The starting design is a nanobody that sets its three CDR loops against a Ner winged helix-turn-helix DNA-binding domain-containing protein from Sphingomonadales. All the structures and outcomes here are a structural model's predictions, plausible but unchecked by experiment.

Target: MHPEDIKAAVRKAGSTLSALARQNGLSRQQMSLTLHARVSAKAEKIIADFLGLHPKKIWPSRYDKTGNRLSLTAARSDAA

Starting design: QVQLAESGGGLVQPGGSLRLSCSASGGDSIIINEGWYRQAPGKQRELVASIHTVLPHITNYADSVKGRFTISRDNVEKRVYLEMNNLKPEDTAVYYCNARAFTINYWGQGTQVTVSS

Structure prediction before any mutation:
């Protein structure tokens, strides 16, 4: 999904990304970055659980067809 | 607390059609997902179809009903529908309306659908 569509869906469902971040101990920045890049599986799950979806429905490119989170690519290979 | 009321079940011949309807009322919870489950005697309750209330293009169907059943939602009337076409004897079950508000699931009492000659 497009980042703006995700924000709109969360608002229509009665919350905001800032509220979800606060309620779950995440920074607003980490929650926002998750819309644009696969930086936090925890943030993906928080958003998906709130919307009542599997994360693969929101970010199809980040999950396989069975719903397991894919490994990061070499281009996004971080020190972790 | 959300209350769900189902209608539209009945007896139909194979190849026939039925339309199930479910209305949601009461409660202060925002409904995120709505759908239909079914349970035949001696079997586990299974998902038939679901629709997202905020993202209505997001639907799920059981493989056994794809191409025959269609879920839809009227956002103004807050009703969810299941159009069931080309019904088969194996579709015989009690059909339950489901509504989900974040972590809470609400269930209707069920409506019997019987497909028999």

Numbering runs sequentially along each chain, with no antibody scheme. The binder's CDR1 touches target A13 through I30 and I32, and I32 also reaches target L51. In CDR2, H52 hydrogen-bonds to the backbone of target L51 and, like binder I58, rests against target L53. Binder V54 lies on the helical face formed by target A9, K12 and A13, while binder L55 meets target M1 and A9. From CDR3, F102 leans on target D49 and F50.

Trial 1 is H52P/F102T, replacing the histidine at target L51 and L53 and the phenylalanine at target D49 and F50. The pair ranks worse than the start, and the model finds no reliable placement for it. Proline cannot supply histidine's hydrogen bond, and threonine covers less surface than an aromatic ring, so either swap could be responsible.

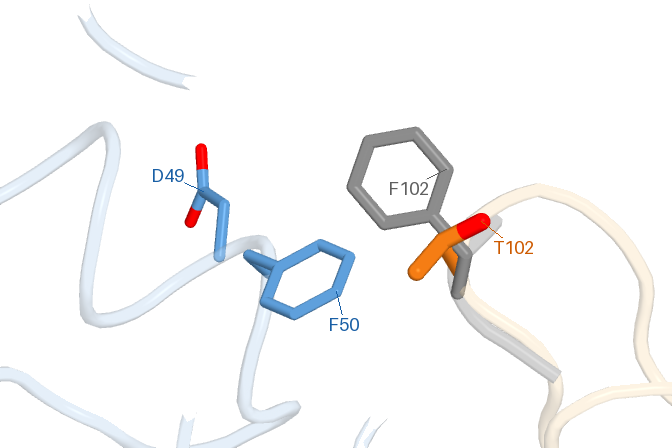
F102T near target D49 and F50, laid onto the earlier pose, with the old side chain gray, the new one orange and target residues blue. Each close-up shows one of several predicted models, with close polar atoms joined by dashes; the text counts only contacts that most of the models share.

Trial 2 makes S29D/V54F/A101T/F102R. Binder S29 and A101 have no lasting contact, V54 touches target A9, K12 and A13, and F102 touches target D49 and F50. The calculation strongly favors this variant, which becomes the best design so far. F54 covers the same helical face, where small alanines and the aliphatic stem of lysine plausibly accommodate a broad ring. R102 stays against target F50 and adds a hydrogen bond to the backbone of target A13. D29 and T101 remain off the target. Elsewhere, binder I58 gains target M1 and K57, while I32 loosens from target L51. No single swap can take the credit, and all four carry forward.

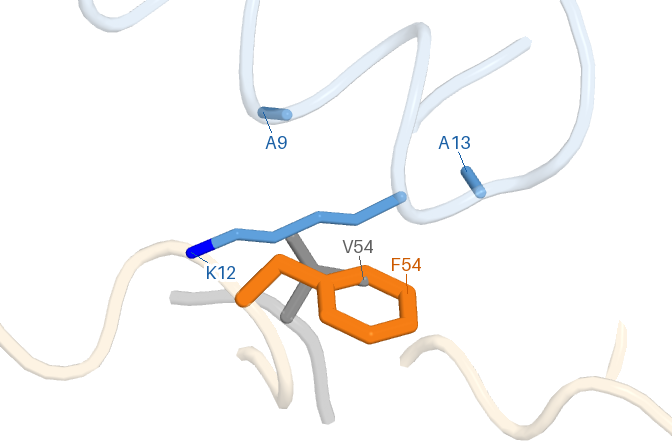
V54F with target A9, K12 and A13.

Trial 3 tries F54Q alone, at the ring covering target A9, K12 and A13. It ranks far worse than the best design so far. No dependable pose emerges, probably because a flexible polar amide is a poor partner for this largely nonpolar face.

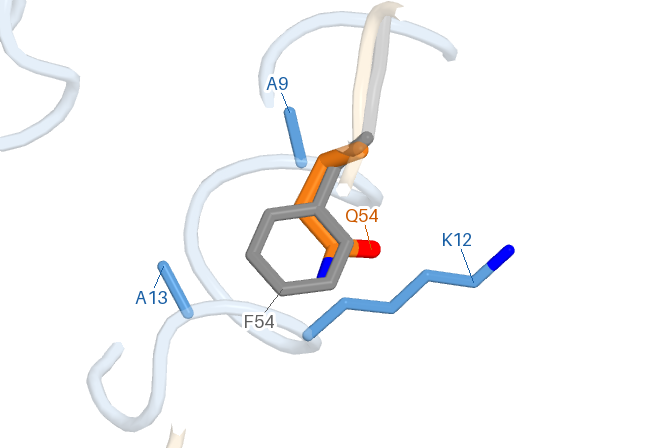
F54Q beside target A9, K12 and A13.

Trial 4 combines I58V/T59I/R100W/R102L. Binder I58 sits against target M1, L53 and K57, T59 grazes K57, R100 has no regular partner, and R102 engages target A13 and F50. The set is strongly disfavored by the calculation, and its placement is uncertain. Leucine cannot make arginine's hydrogen bond and valine offers less packing surface than isoleucine, but the four effects cannot be separated.

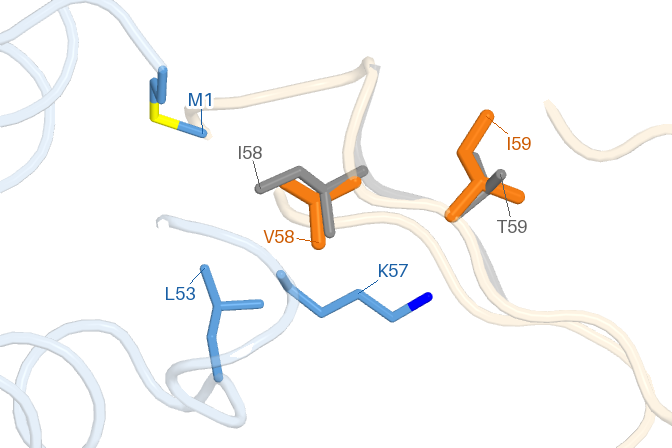
I58V and T59I, laid onto the earlier pose, near target M1, L53 and K57.

Trial 5 returns to the ring over target A9, K12 and A13 with F54L. This ranks worse than the best design so far. Leucine still touches the same residues, and the setback is milder than with glutamine. Together the two trials suggest that nonpolar character matters here, and that a large, flat ring covers the helix better than a branched chain.

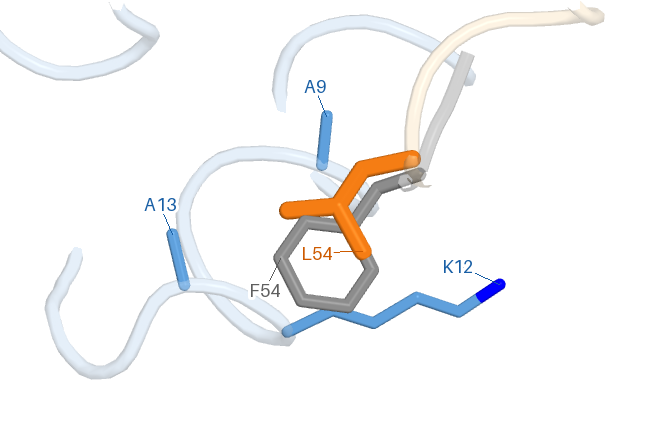
F54L with target A9, K12 and A13.

In trial 6, I58Y/R102W puts aromatics in place of the isoleucine at target M1, L53 and K57 and the arginine at target A13 and F50. The result ranks far worse. Y58 keeps target M1 and L53 but loses K57, and a hydrogen bond from binder framework residue N60 to K57 also disappears. W102 lies against target F50 without bonding to A13. Binder N33 gains a hydrogen bond to the backbone of target G52, which apparently does not make up for these losses.

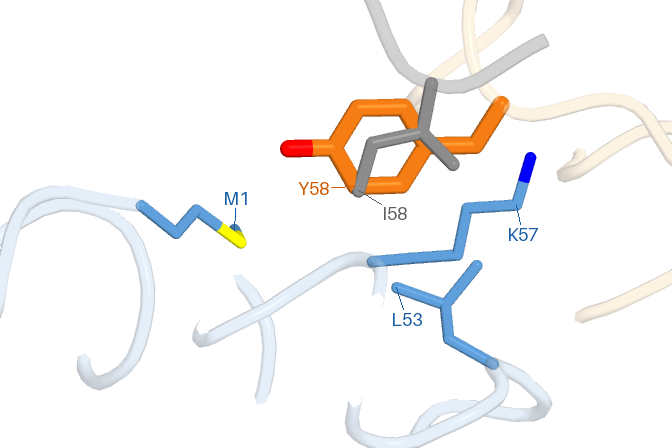
I58Y with target M1, L53 and K57.

Trial 7, L55P/T59S, changes the leucine against target M1 and A9 and the threonine that brushes target K57. The calculation strongly disfavors it and cannot settle on a pose. Proline is the likelier culprit, since it shortens the side chain and constrains the CDR2 backbone next to F54, though T59S may contribute.

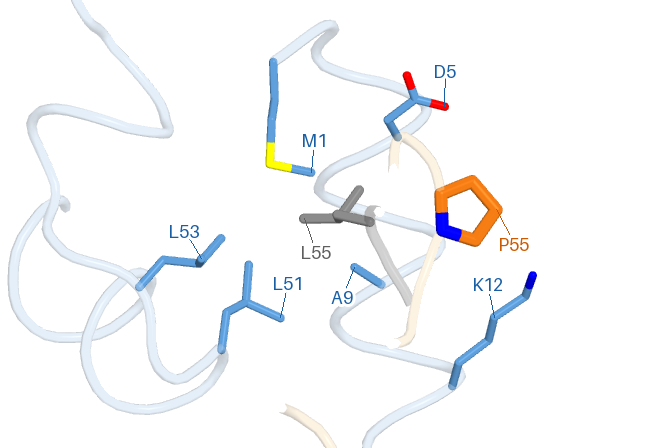
L55P among target M1, D5, A9, K12, L51 and L53.

Trial 8 is the single swap R102V, at the residue that bonds to the backbone of target A13 and rests on target F50. It ranks far worse than the best design so far, with no trustworthy pose. Valine is short and has no side-chain hydrogen-bond donor, so the loss probably reflects both reach and polar chemistry. This isolates position 102 as important.

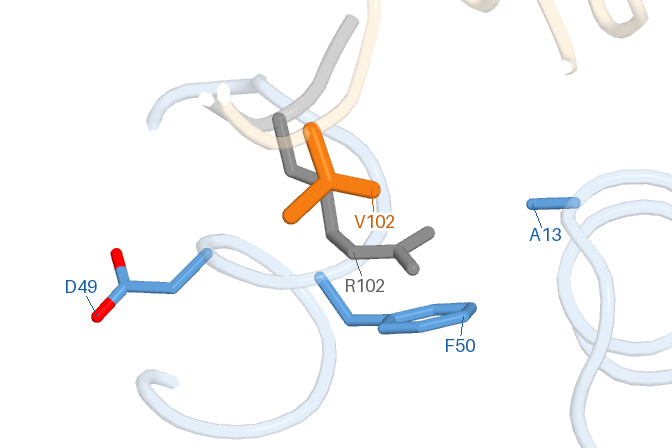
R102V near target A13, D49 and F50.

Trial 9 brings I30V/F54L/I58V/R100F. Binder I30 touches target A13, F54 covers the helix around it, I58 meets target M1, L53 and K57, and R100 has no settled contact. The combination is heavily disfavored, and the model cannot place it with confidence. F54L is already unfavorable alone. Trimming two isoleucines may thin the packing further, while the effect of R100F is unknown.

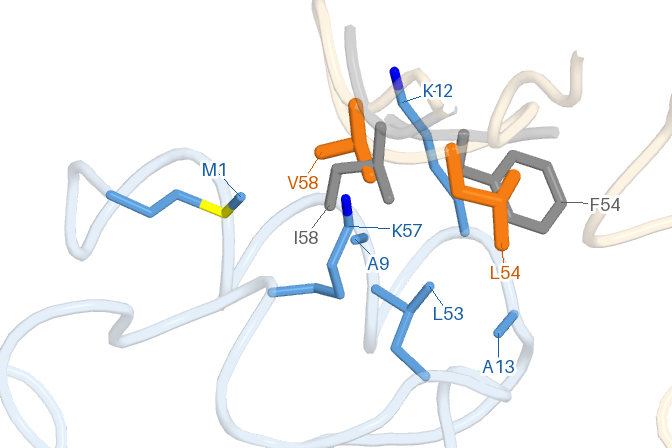
F54L and I58V with target M1, A9, K12, A13, L53 and K57.

Trial 10 is I30P/I32R/F54L/L55F. Binder I30 and F54 share target A13, and L55 meets target M1 and A9. Binder I32 only skims target A13, F50, L51 and G52. This variant ranks far worse and yields no reliable pose. Beyond the cost of F54L, proline may distort CDR1, arginine brings charge to a mostly nonpolar spot, and a ring at 55 may crowd its neighbors.

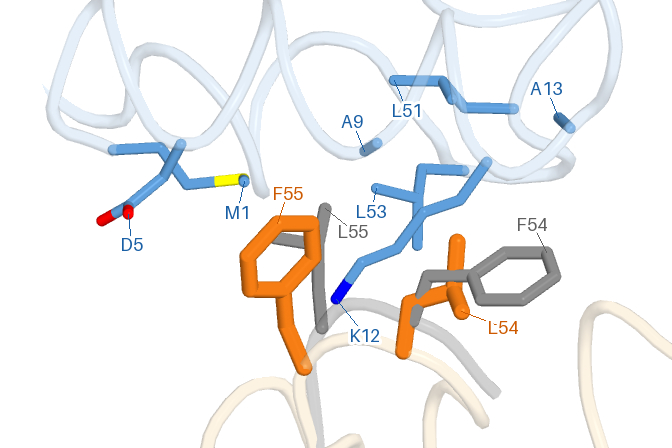
L55F and F54L with target M1, D5, A9, K12, A13, L51 and L53.

Trial 11 makes only I32L, at that same loose contact with target A13, F50, L51 and G52. The calculation favors it, and it carries forward as the best design so far. L32 now packs against target L51. Leucine is as large as isoleucine but branches farther from the backbone, which likely puts its methyl groups in a better position to meet the target leucine.

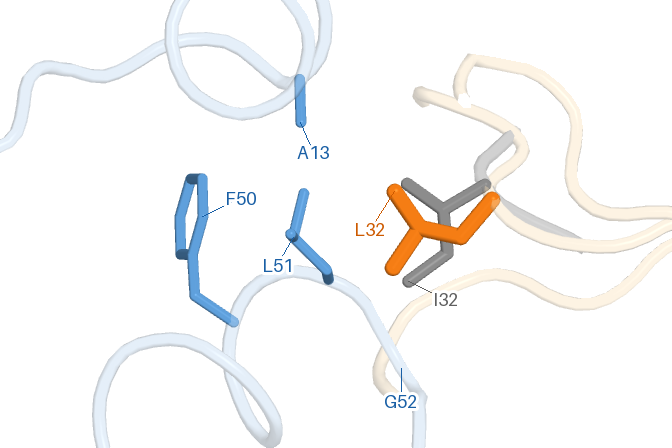
I32L with target A13, F50, L51 and G52.

Trial 12 pairs T53V/H57T in CDR2, where binder T53 has no persistent contact and H57 leans on target M1. The pair ranks better, and both swaps join the best design so far. V53 stays off the target and T57 only grazes M1, so the contacts do not explain the gain. An effect on the loop's shape is possible.

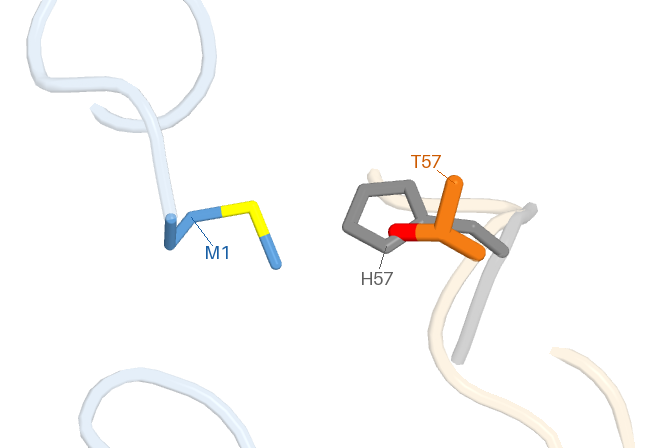
H57T beside target M1.

Trial 13 applies I30F/L32E/H52F/L55I. Binder I30 touches target A13, L32 touches target L51, and H52 engages target L51 and L53. Binder L55 by now meets target D5 as well as M1 and A9. The variant is strongly disfavored by the calculation, and its pose is unresolved. Glutamate sets a charge against a leucine, and phenylalanine at 52 cannot make histidine's hydrogen bond. Both are plausible causes, as are the shape changes at 30 and 55.

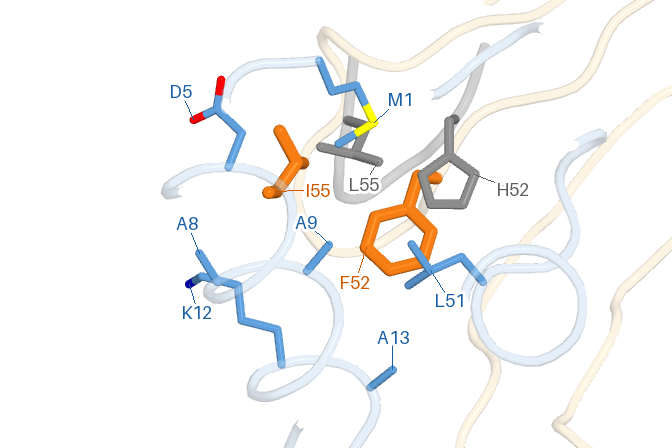
L55I and H52F with target M1, D5, A8, A9, K12, A13 and L51.

Trial 14 is R100T/R102Y in CDR3. Binder R100 brushes target G52, while R102 rests on target F50 and now bonds to the backbones of both A13 and F50. Against the best design so far, it ranks far worse. Y102 keeps the F50 packing and the A13 bond but lacks the bond to F50, and T100 has no stable contact. Binder N33 gains a bond to the backbone of target G52, while L55 loses target M1. Arginine's guanidinium may bridge backbone carbonyls better than a tyrosine hydroxyl can, although R100T could share the blame.

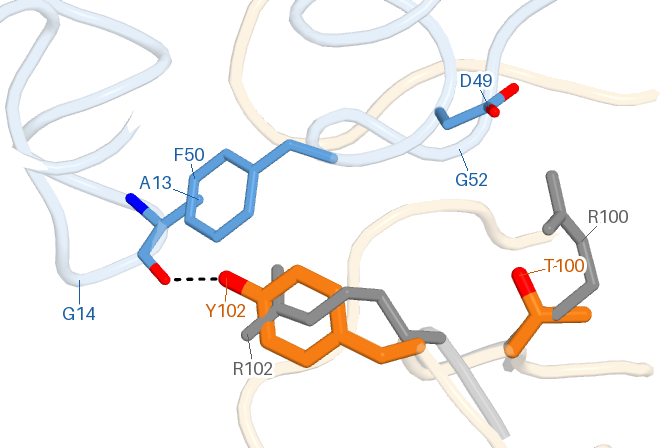
R102Y and R100T with target A13, G14, D49, F50 and G52.

Trial 15, H52F/F54Q/L55R/I58S, changes the CDR2 residues that bond to target L51 and cover the stretch from target M1 to A13, along with target L53 and K57. The calculation strongly disfavors it and gives no credible placement. F54Q alone is enough for a large setback. The other swaps remove a hydrogen-bonding group and make two more nonpolar positions polar, which probably adds to it.

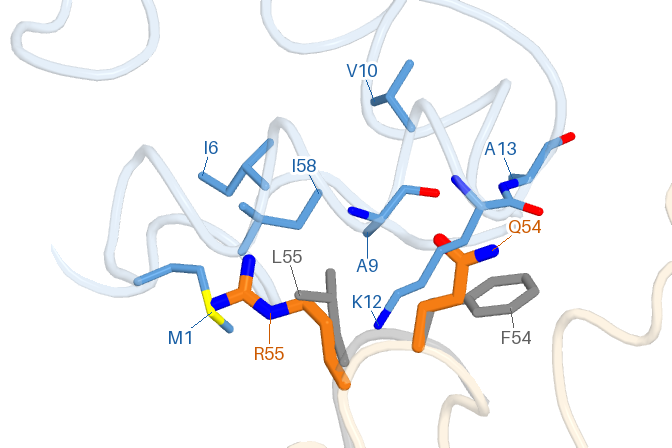
L55R and F54Q, laid onto the earlier pose, near target M1, I6, A9, V10, K12, A13 and I58.

Trial 16 tries I30T/H52M/F54L/R102M. Binder I30 and F54 pack around target A13, while H52 and R102 bond to the target backbone at L51, A13 and F50. It ranks far worse, again without a dependable pose. Methionine offers length but cannot donate those hydrogen bonds, and the other two swaps reduce nonpolar surface, so several losses may be combining.

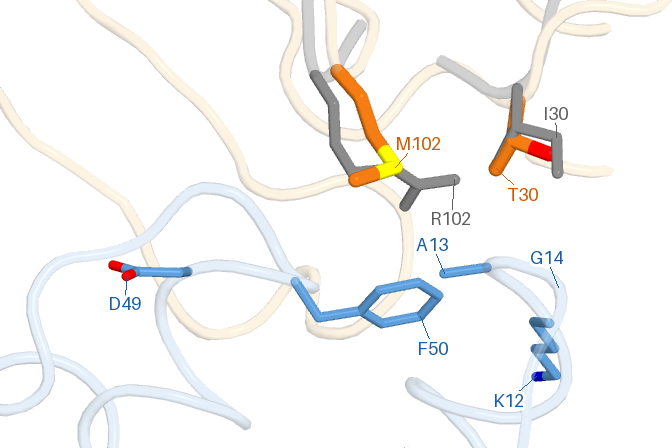
R102M and I30T, laid onto the earlier pose, near target K12, A13, G14, D49 and F50.

The overall best is the design from trial 12, which carries S29D/I32L/T53V/V54F/H57T/A101T/F102R. It ranks far better than the start, and the model is confident in its interface.

Final design: QVQLAESGGGLVQPGGSLRLSCSASGGDDIILNEGWYRQAPGKQRELVASIHVFLPTITNYADSVKGRFTISRDNVEKRVYLEMNNLKPEDTAVYYCNARTRTINYWGQGTQVTVSS

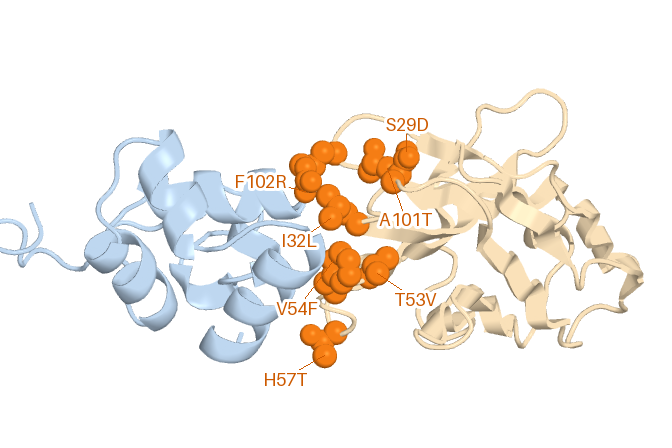
The whole final complex, with the target pale blue, the binder pale orange and side chains that differ from the start as orange spheres.

For this target, the predictions favor well-fitted nonpolar packing anchored by hydrogen bonds to its backbone. Single swaps give the clearest guidance: phenylalanine at binder position 54 over target A9, K12 and A13, leucine at 32 against target L51, and arginine at 102 reaching the backbone of target A13 and F50.

The favored interface also keeps binder H52 bonded to the backbone of target L51, and N60 bonded to target K57. Aliphatic side chains complete it, with binder I30 on target A13, L55 on target M1, D5 and A9, and I58 on target M1, L53 and K57. Support for these is less direct, since N60 is never varied and the others change only in groups.

The predictions disfavor a smaller or polar residue at 54 and a short nonpolar one at 102. With less certainty, they also argue against aromatics at 58 and 102, prolines at the contacting loop positions, charges at 32 and 55, and giving up the hydrogen bond at 52.